Target, an acyl-CoA thioesterase from unclassified Bacillota (possibly one domain of it): MREITGVHRLRVRYNEADSMGVTYYANYLNWFTLGRTELLRDLGLPYAQLERAGLLLPVLEVHCRYLAPTAYDDPIRIETTLANLSRTRMGFRYRVYLETGPERLAAEGSTEHAFVDRHLRPIDVKKHFPAVWQRLSELVGS

Starting binder, a 114-residue nanobody: QVQLVESGGGLVQAGGSLRLSCAASGSSVSDNAFGWYRQAPGKQRELVAAIGVKGQTLYADSVKGRFTLSRDNAKNTVYLQMNSLKPEDTAVYYCNVFSIYDYWGQGTQVTVSS

In silico complex, binder last:
């Protein structure tokens, strides 16, 4: 097993829920983004540093499957995994757990990203950012 | 500018233990991810163990249960405790800080005799 999984915990905030206190579906995508950015930071590749160096990671695709509702003030664990990597793309998988007693899988999903420069042109990351390529390729399960 | 200095290598009998140290300057061990790599003669350099900013660790399958990675923020140093050493662990061991730039130490030789 060589996959890296980042873990981030939060409680569902008041502004993330509807008038009945149930999490509005779009906020799961914000949780995916939080998990991804924190995973990259934990790996020594914070998104701000990549962006300053001219390596941008726009989202190409998002998938989310909603399995159980969550509500205001629920304790949430977000697990983010670097799932795939190529010279021009990378993908993440997400699992969102509700931790009220026995844990329950509340949502799961994925995102796919391109490697692009500041002009949004595709980049071969192995060629232009070889240290980034080495780190990511070692952690995705080589 | 980042500098990494490995130490603690040497000759040890199979089954023995060594603790490698990686002293960092120009980079904080509490704010960065680090990895230990090794390179045996005629082989490619391989990741042996890594520690993330939040303390999550990863080990190569060949060393799981025998090697333990830790860090000491006060000494700005990363450690690799190597137990139950085997002749197959013989290599030059390198410390590396994970970043968009490559910063490597000069390495420390570990030799495990049968």
């Amino acid at each position: 097993m060589r996959e890296i999984t980042g873990v981030h915990r939060l409680r569902v905030r008041y502004n993330e829920a509807d008038s009945m206190g149930v999490t509005y579906y779009a906020n799961y995508l914000n949780w995916f983004t939080l998990g991804r950015t924190e995973l990259l930071r934990d790996l020594g590749l914070p998104y701000a540093q990549l962006e300053r160096a001219g390596l941008l990671l726009p989202v190409l695709e998002v998938h989310c499957r909603y399995l159980a509702p969550t509500a205001y003030d629920d304790p949430i664990r977000i697990e983010t995994t670097l799932a795939n990597l190529s010279r021009t793309r990378m993908g993440f998988r997400y699992r969102v757990y509700l931790e009220t007693g026995p844990e329950r899988l509340a949502a799961e999903g994925s995102t796919e990203h391109a490697f692009v420069d500041r002009h949004l042109r595709p980049i071969d990351v192995k060629k232009h950012f070889p240290a980034v390529w080495q780190r990511l390729s070692e952690l995705v399960g080589s | 500018q980042v500098q990494l200095v490995e130490s603690g290598g040497g000759l040890v009998q199979a089954g023995g233990s060594l603790r490698l140290s990686c002293a960092a300057s120009g980079s904080s061990v509490s704010d960065n991810a680090f990895g230990w790599y090794r390179q045996a003669p005629g082989k490619q350099r391989e990741l042996v163990a890594a520690i993330g900013v939040k303390g999550q660790t990863l080990y190569a399958d060949s060393v799981k249960g025998r090697f333990t990675l830790s860090r000491d923020n006060a000494k700005n140093t990363v450690y690799l405790q190597m137990n139950s050493l085997k002749p197959e662990d013989t290599a030059v061991y390198y410390c590396n800080v994970f970043s968009i730039y490559d910063y490597w130490g000069q390495g420390t030789q570990v030799t495990v005799s049968s």

The site was largely helical. The nanobody's CDR2 lay against target E38 and D42 and reached I4 on a strand, CDR1 met target L43, and CDR3 extended across target Q49, V132 and R135. Framework residues Y37 and L47 packed against target E138.

All structures and effects on binding described here came from prediction, with no laboratory measurement. Residues are numbered sequentially along each chain, without an antibody numbering scheme. Every substitution was made in the binder and compared with the baseline, the best design up to that round.

## Round 1: Position 102

D102->G, in CDR3, was predicted to leave binding about the same. The aspartate had formed a salt bridge with target R135, whereas glycine only grazed target A131. Elsewhere, binder W104 gained packing against target Q134. Either the salt bridge contributed little, as exposed ion pairs often do, or the new packing offset its loss. The starting design remained the baseline.

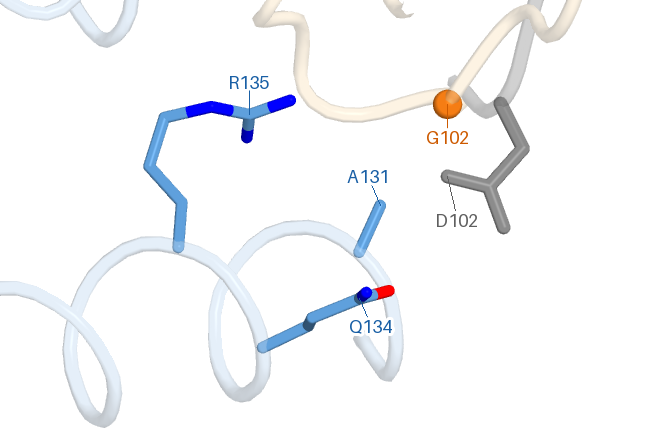
D102->G near target A131, Q134 and R135, with the old side chain gray, the new one orange and target residues blue. Here and below, any dashes link polar atoms that lie close in one sampled model; the text counts only contacts that most of the models share.

## Round 2: Position 99

S99->L, in CDR3, was predicted to weaken binding. The serine had lightly touched target G44, L45, A131 and R135. The variant could not be placed reliably, so its contacts were unknown, but a small polar residue may have suited this space between target segments better than a branched hydrocarbon. Serine was retained.

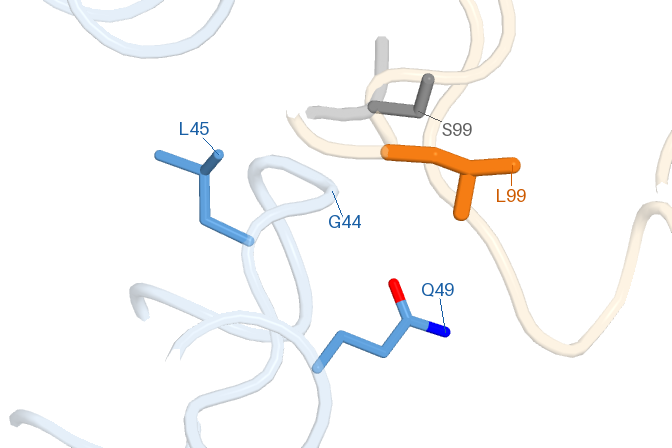
S99->L near target G44, L45 and Q49.

## Round 3: Positions 53, 56 and 98

V53->I and Q56->R in CDR2, with F98->I in CDR3, were disfavored by the calculation. Binder V53 had packed on target D42 and shared a backbone hydrogen bond with it, Q56 had brushed target T5 and D42, and F98 had rested on target R135. With no dependable model of the new complex, the loss could not be assigned to any one substitution. The set was discarded.

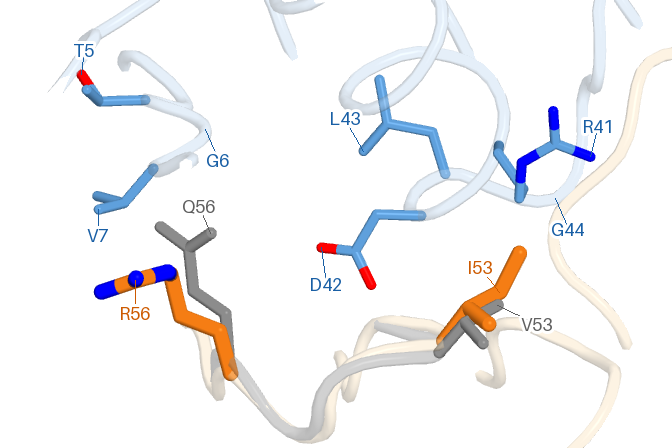
Q56->R and V53->I overlaid on the baseline pose, near target T5, R41, D42 and L43.

## Round 4: Position 33

The CDR1 substitution A33->L was predicted to weaken binding. Alanine had packed its methyl group against target L43. Leucine offered more hydrophobic surface, yet its position on the target was uncertain, and the extra bulk may have been hard to accommodate. Alanine stayed.

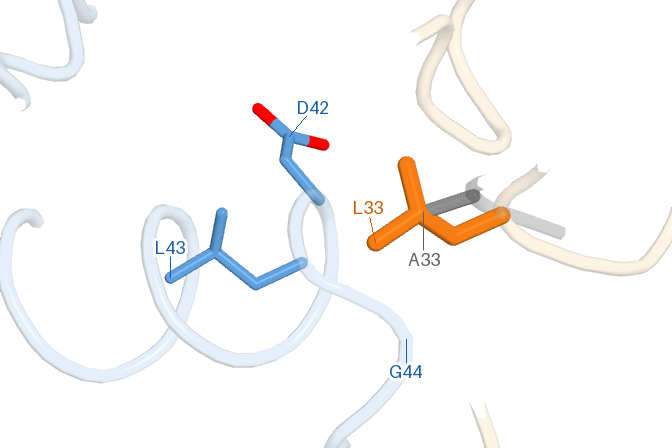
A33->L beside target D42, L43 and G44.

## Round 5: Positions 33, 54 and 102

The calculation disfavored the combination of A33->F in CDR1, K54->Y in CDR2 and D102->K in CDR3. It enlarged the residue facing target L43, removed the positive charge paired with target E38, and reversed the negative charge paired with target R135. Each was a plausible liability, but they came together and the binding geometry was unresolved. None was kept.

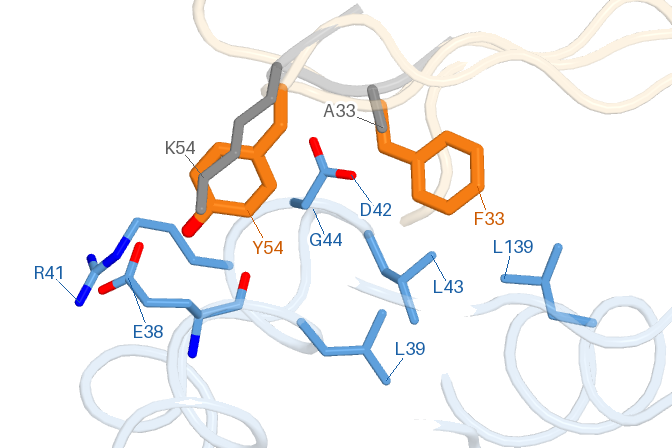
A33->F and K54->Y overlaid on the baseline pose, near target E38, D42 and L43.

## Round 6: Positions 58, 99 and 101

Weaker binding was predicted for L58->S in CDR2 together with S99->D and Y101->S in CDR3. Binder L58 had made a hydrophobic contact with target I4, which serine would be poorly equipped to replace. Binder S99 and Y101 had made only light contacts, including with target A131. No trustworthy arrangement emerged to separate these effects, and the baseline stood.

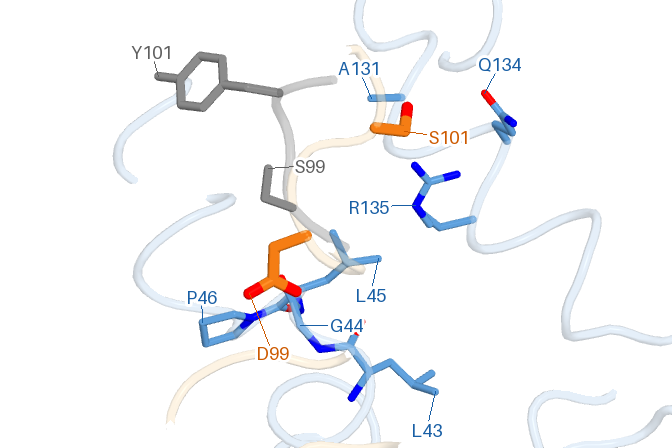
S99->D and Y101->S overlaid on the baseline pose, near target G44, L45, A131 and R135.

## Round 7: Positions 53, 99 and 100

V53->E in CDR2, with S99->N and I100->V in CDR3, was disfavored. Glutamate put a negative charge where valine had packed on the acidic target D42, and asparagine enlarged position 99. Valine shortened the side chain that had met target Q49 and V132. Charge repulsion was one possible cause, though the model was too uncertain to show it. The variant was dropped.

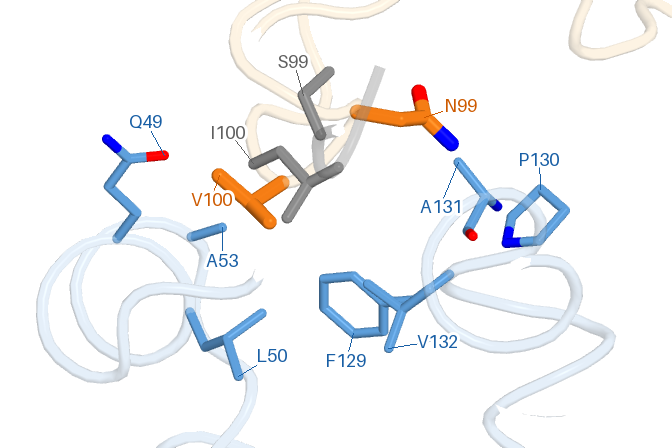
I100->V and S99->N near target Q49, L50, A131 and V132.

## Round 8: Position 101

For Y101->T, in CDR3, the prediction was weaker binding. The tyrosine had only skimmed target A131, and the variant had no well-defined placement, so the contacts did not explain the result. The ring may have supported the loop's shape, and it remained in the baseline.

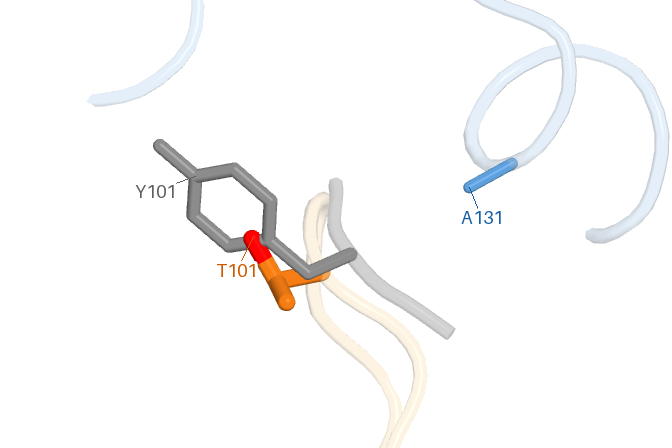
Y101->T beside target A131.

## Round 9: Position 100

I100->T, in CDR3, was predicted to weaken binding. Isoleucine had packed against target Q49 and V132. Threonine is also branched, but it is smaller and carries a hydroxyl that is costly to bury without a partner. That polarity may have suited the patch poorly, although the new contacts could not be established. Isoleucine was kept.

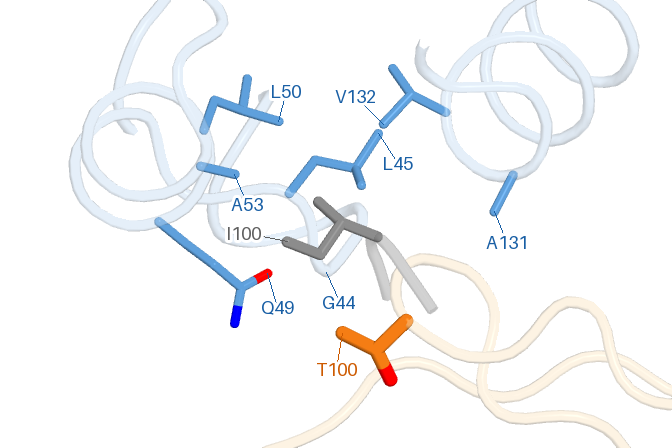
I100->T overlaid on the baseline pose, near target Q49, L50, A53 and V132.

## Round 10: Position 56

Q56->R, in CDR2, was predicted to strengthen binding. Where glutamine had just reached target T5 and D42, arginine packed against target I4 and hydrogen-bonded to the backbone of T5. Its long aliphatic stem and terminal donors appeared well suited to a strand offering both a hydrophobic side chain and backbone acceptors. Binder I100 also gained packing on target A53.

The variant became the baseline. Since Q56->R helped alone, the loss in round 3 probably arose from its companions or from the combination.

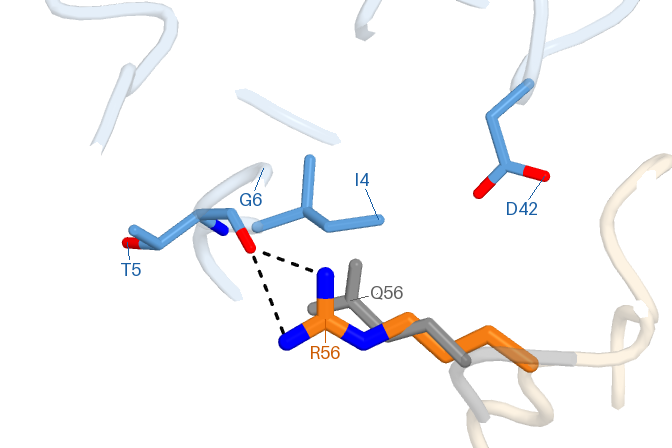
Q56->R near target I4, T5, G6 and D42.

## Round 11: Position 98

F98->R, in CDR3, was predicted to weaken binding greatly. The phenyl ring had lain against target R135, and the replacement exchanged that aromatic surface for a flexible, charged chain. The calculation could not settle how this variant sat on the target, leaving the cause open. The baseline kept phenylalanine.

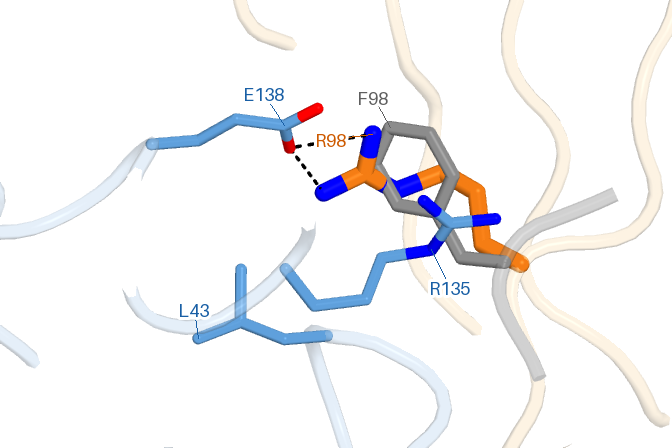
F98->R near target L43, R135 and E138.

## Round 12: Positions 52, 98 and 100

G52->L in CDR2, with F98->L and I100->V in CDR3, was favored by the calculation. Glycine had scarcely met target D42, whereas L52 packed on both D42 and L43 of the target. Binder L98 preserved the packing on target R135. Binder V100 still met target Q49 and V132, and exchanged target A53 for L50.

Filling the space beside the glycine was an attractive explanation, but no substitution was isolated. Valine's fit at position 100 was consistent with a preference for nonpolar side chains there. All three entered the baseline.

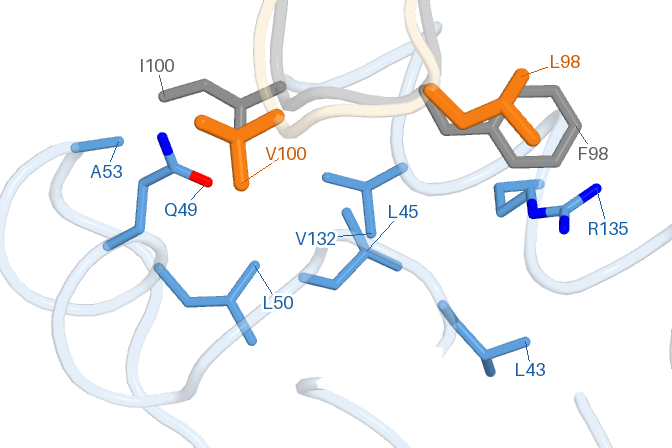
I100->V and F98->L near target Q49, L50, V132 and R135.

## Round 13: Positions 56, 99 and 102

Much weaker binding was predicted for R56->T in CDR2 combined with S99->M and D102->Y in CDR3. Threonine lacked the reach with which arginine had engaged target I4 and T5. Methionine enlarged position 99, and tyrosine replaced an aspartate then packed on target A131. The new interface was indeterminate, so the share of each was unknown. The baseline was unchanged.

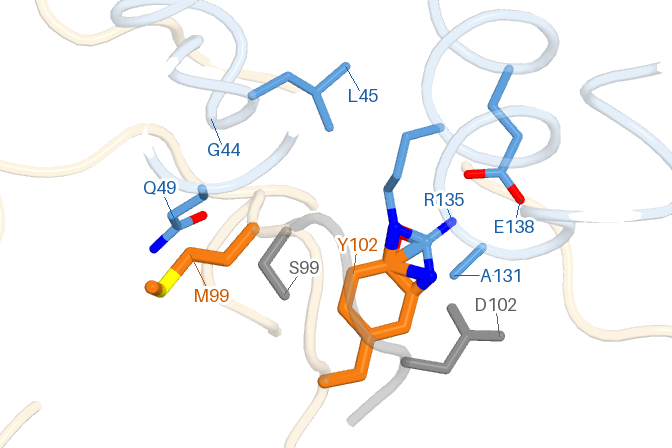
S99->M and D102->Y near target G44, L45, A131 and R135.

## Round 14: Positions 52, 59 and 101

L52->R and Y59->G in CDR2, with Y101->G in CDR3, were strongly disfavored. Arginine introduced a charge where leucine had packed on target D42 and L43. Binder Y59 had lightly touched target M1, and Y101 target A53 and A131. Replacing both with glycine may have loosened the loops, but no reliable structure distinguished this from an effect at position 52. The substitutions were set aside.

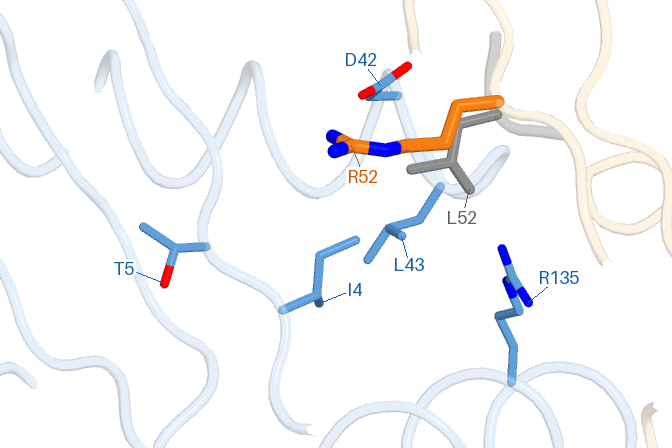
L52->R overlaid on the baseline pose, near target D42, L43 and R135.

## Round 15: Position 98

L98->R, in CDR3, was predicted to strengthen binding greatly. Like leucine, arginine packed on target R135, but it also formed a salt bridge with target E138, which plausibly offset the closeness of the positive charges. The backbones of binder V97 and S99 gained hydrogen bonds to target R135, and binder L58 gained packing on target L139. This design became the baseline.

Arginine at the same position had been strongly disfavored in round 11, in a variant that differed only in having G52 and I100. Its value therefore appeared to depend on L52, V100 or both, perhaps through how the loops were seated.

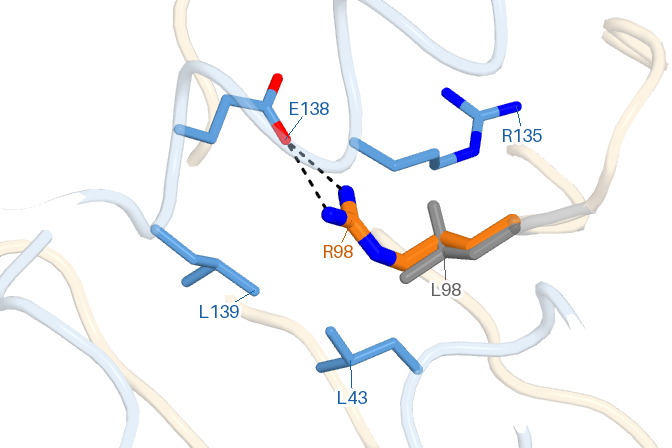
L98->R near target L43, R135, E138 and L139.

## Round 16: Position 33

On this baseline, A33->L in CDR1 was predicted to weaken binding greatly. Alanine had only lightly touched target D42, L43 and G44. Leucine packed on target L43 and R135, and binder R98 added contacts with target A131, Q134 and R135. However, binder N96 lost its hydrogen bond to target R135, Y37 its packing on target Q134, and L58 its packing on target L139. The larger residue seemed to gain local contact by disturbing the wider interface. As in round 4, alanine was retained.

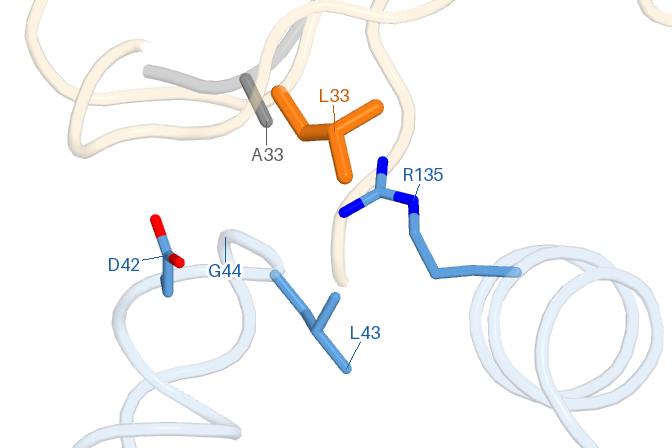
A33->L near target D42, L43, G44 and R135.

## The resulting design

The best design came from round 15 and differed from the start by G52->L, Q56->R, F98->R and I100->V. Its interface was modelled with confidence, and it was predicted to bind far more strongly than the starting nanobody.

Its sequence: QVQLVESGGGLVQAGGSLRLSCAASGSSVSDNAFGWYRQAPGKQRELVAAILVKGRTLYADSVKGRFTLSRDNAKNTVYLQMNSLKPEDTAVYYCNVRSVYDYWGQGTQVTVSS

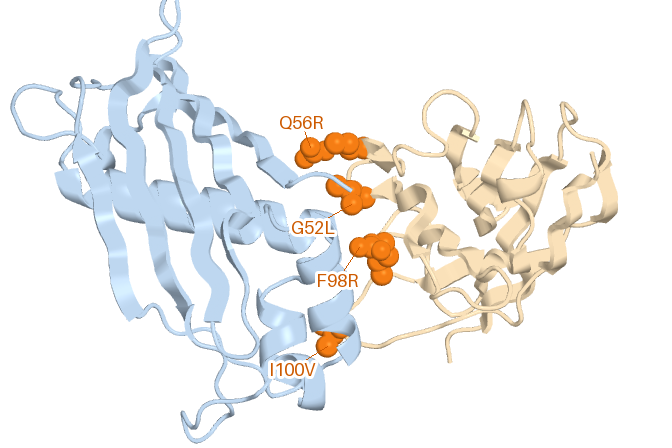
The whole final complex, with the target pale blue, the binder pale orange and side chains that differ from the start as orange spheres.

## What the target asks of a binder

Around target R135 and E138, the predictions favored a polar network. Binder R98 packed on the former and paired with the latter, a benefit seen only with L52 and V100 present. Binder N96 and the backbones of V97 and S99 hydrogen-bonded to target R135, while framework Y37 hydrogen-bonded to target Q134 and E138. Binder D102 also paired with target R135, but had been dispensable in the starting design.

At target E38, D42 and L43, the favored design offered nonpolar packing from L52 and V53, backbone hydrogen bonds, and a positive charge at K54. The strand at target I4 and T5 favored a long hydrogen-bond donor at binder position 56, with L58 and L47 supplying hydrophobic contact nearby. The patch at target Q49, L50 and V132 suited a branched nonpolar residue at binder position 100.

The predictions argued against enlarging binder A33 or S99, putting polar threonine at position 100, or shrinking Y101, although the evidence at some of these positions came partly from combined substitutions. They favored side chains that fitted their neighbors as well as the target, and added contact alone was not enough.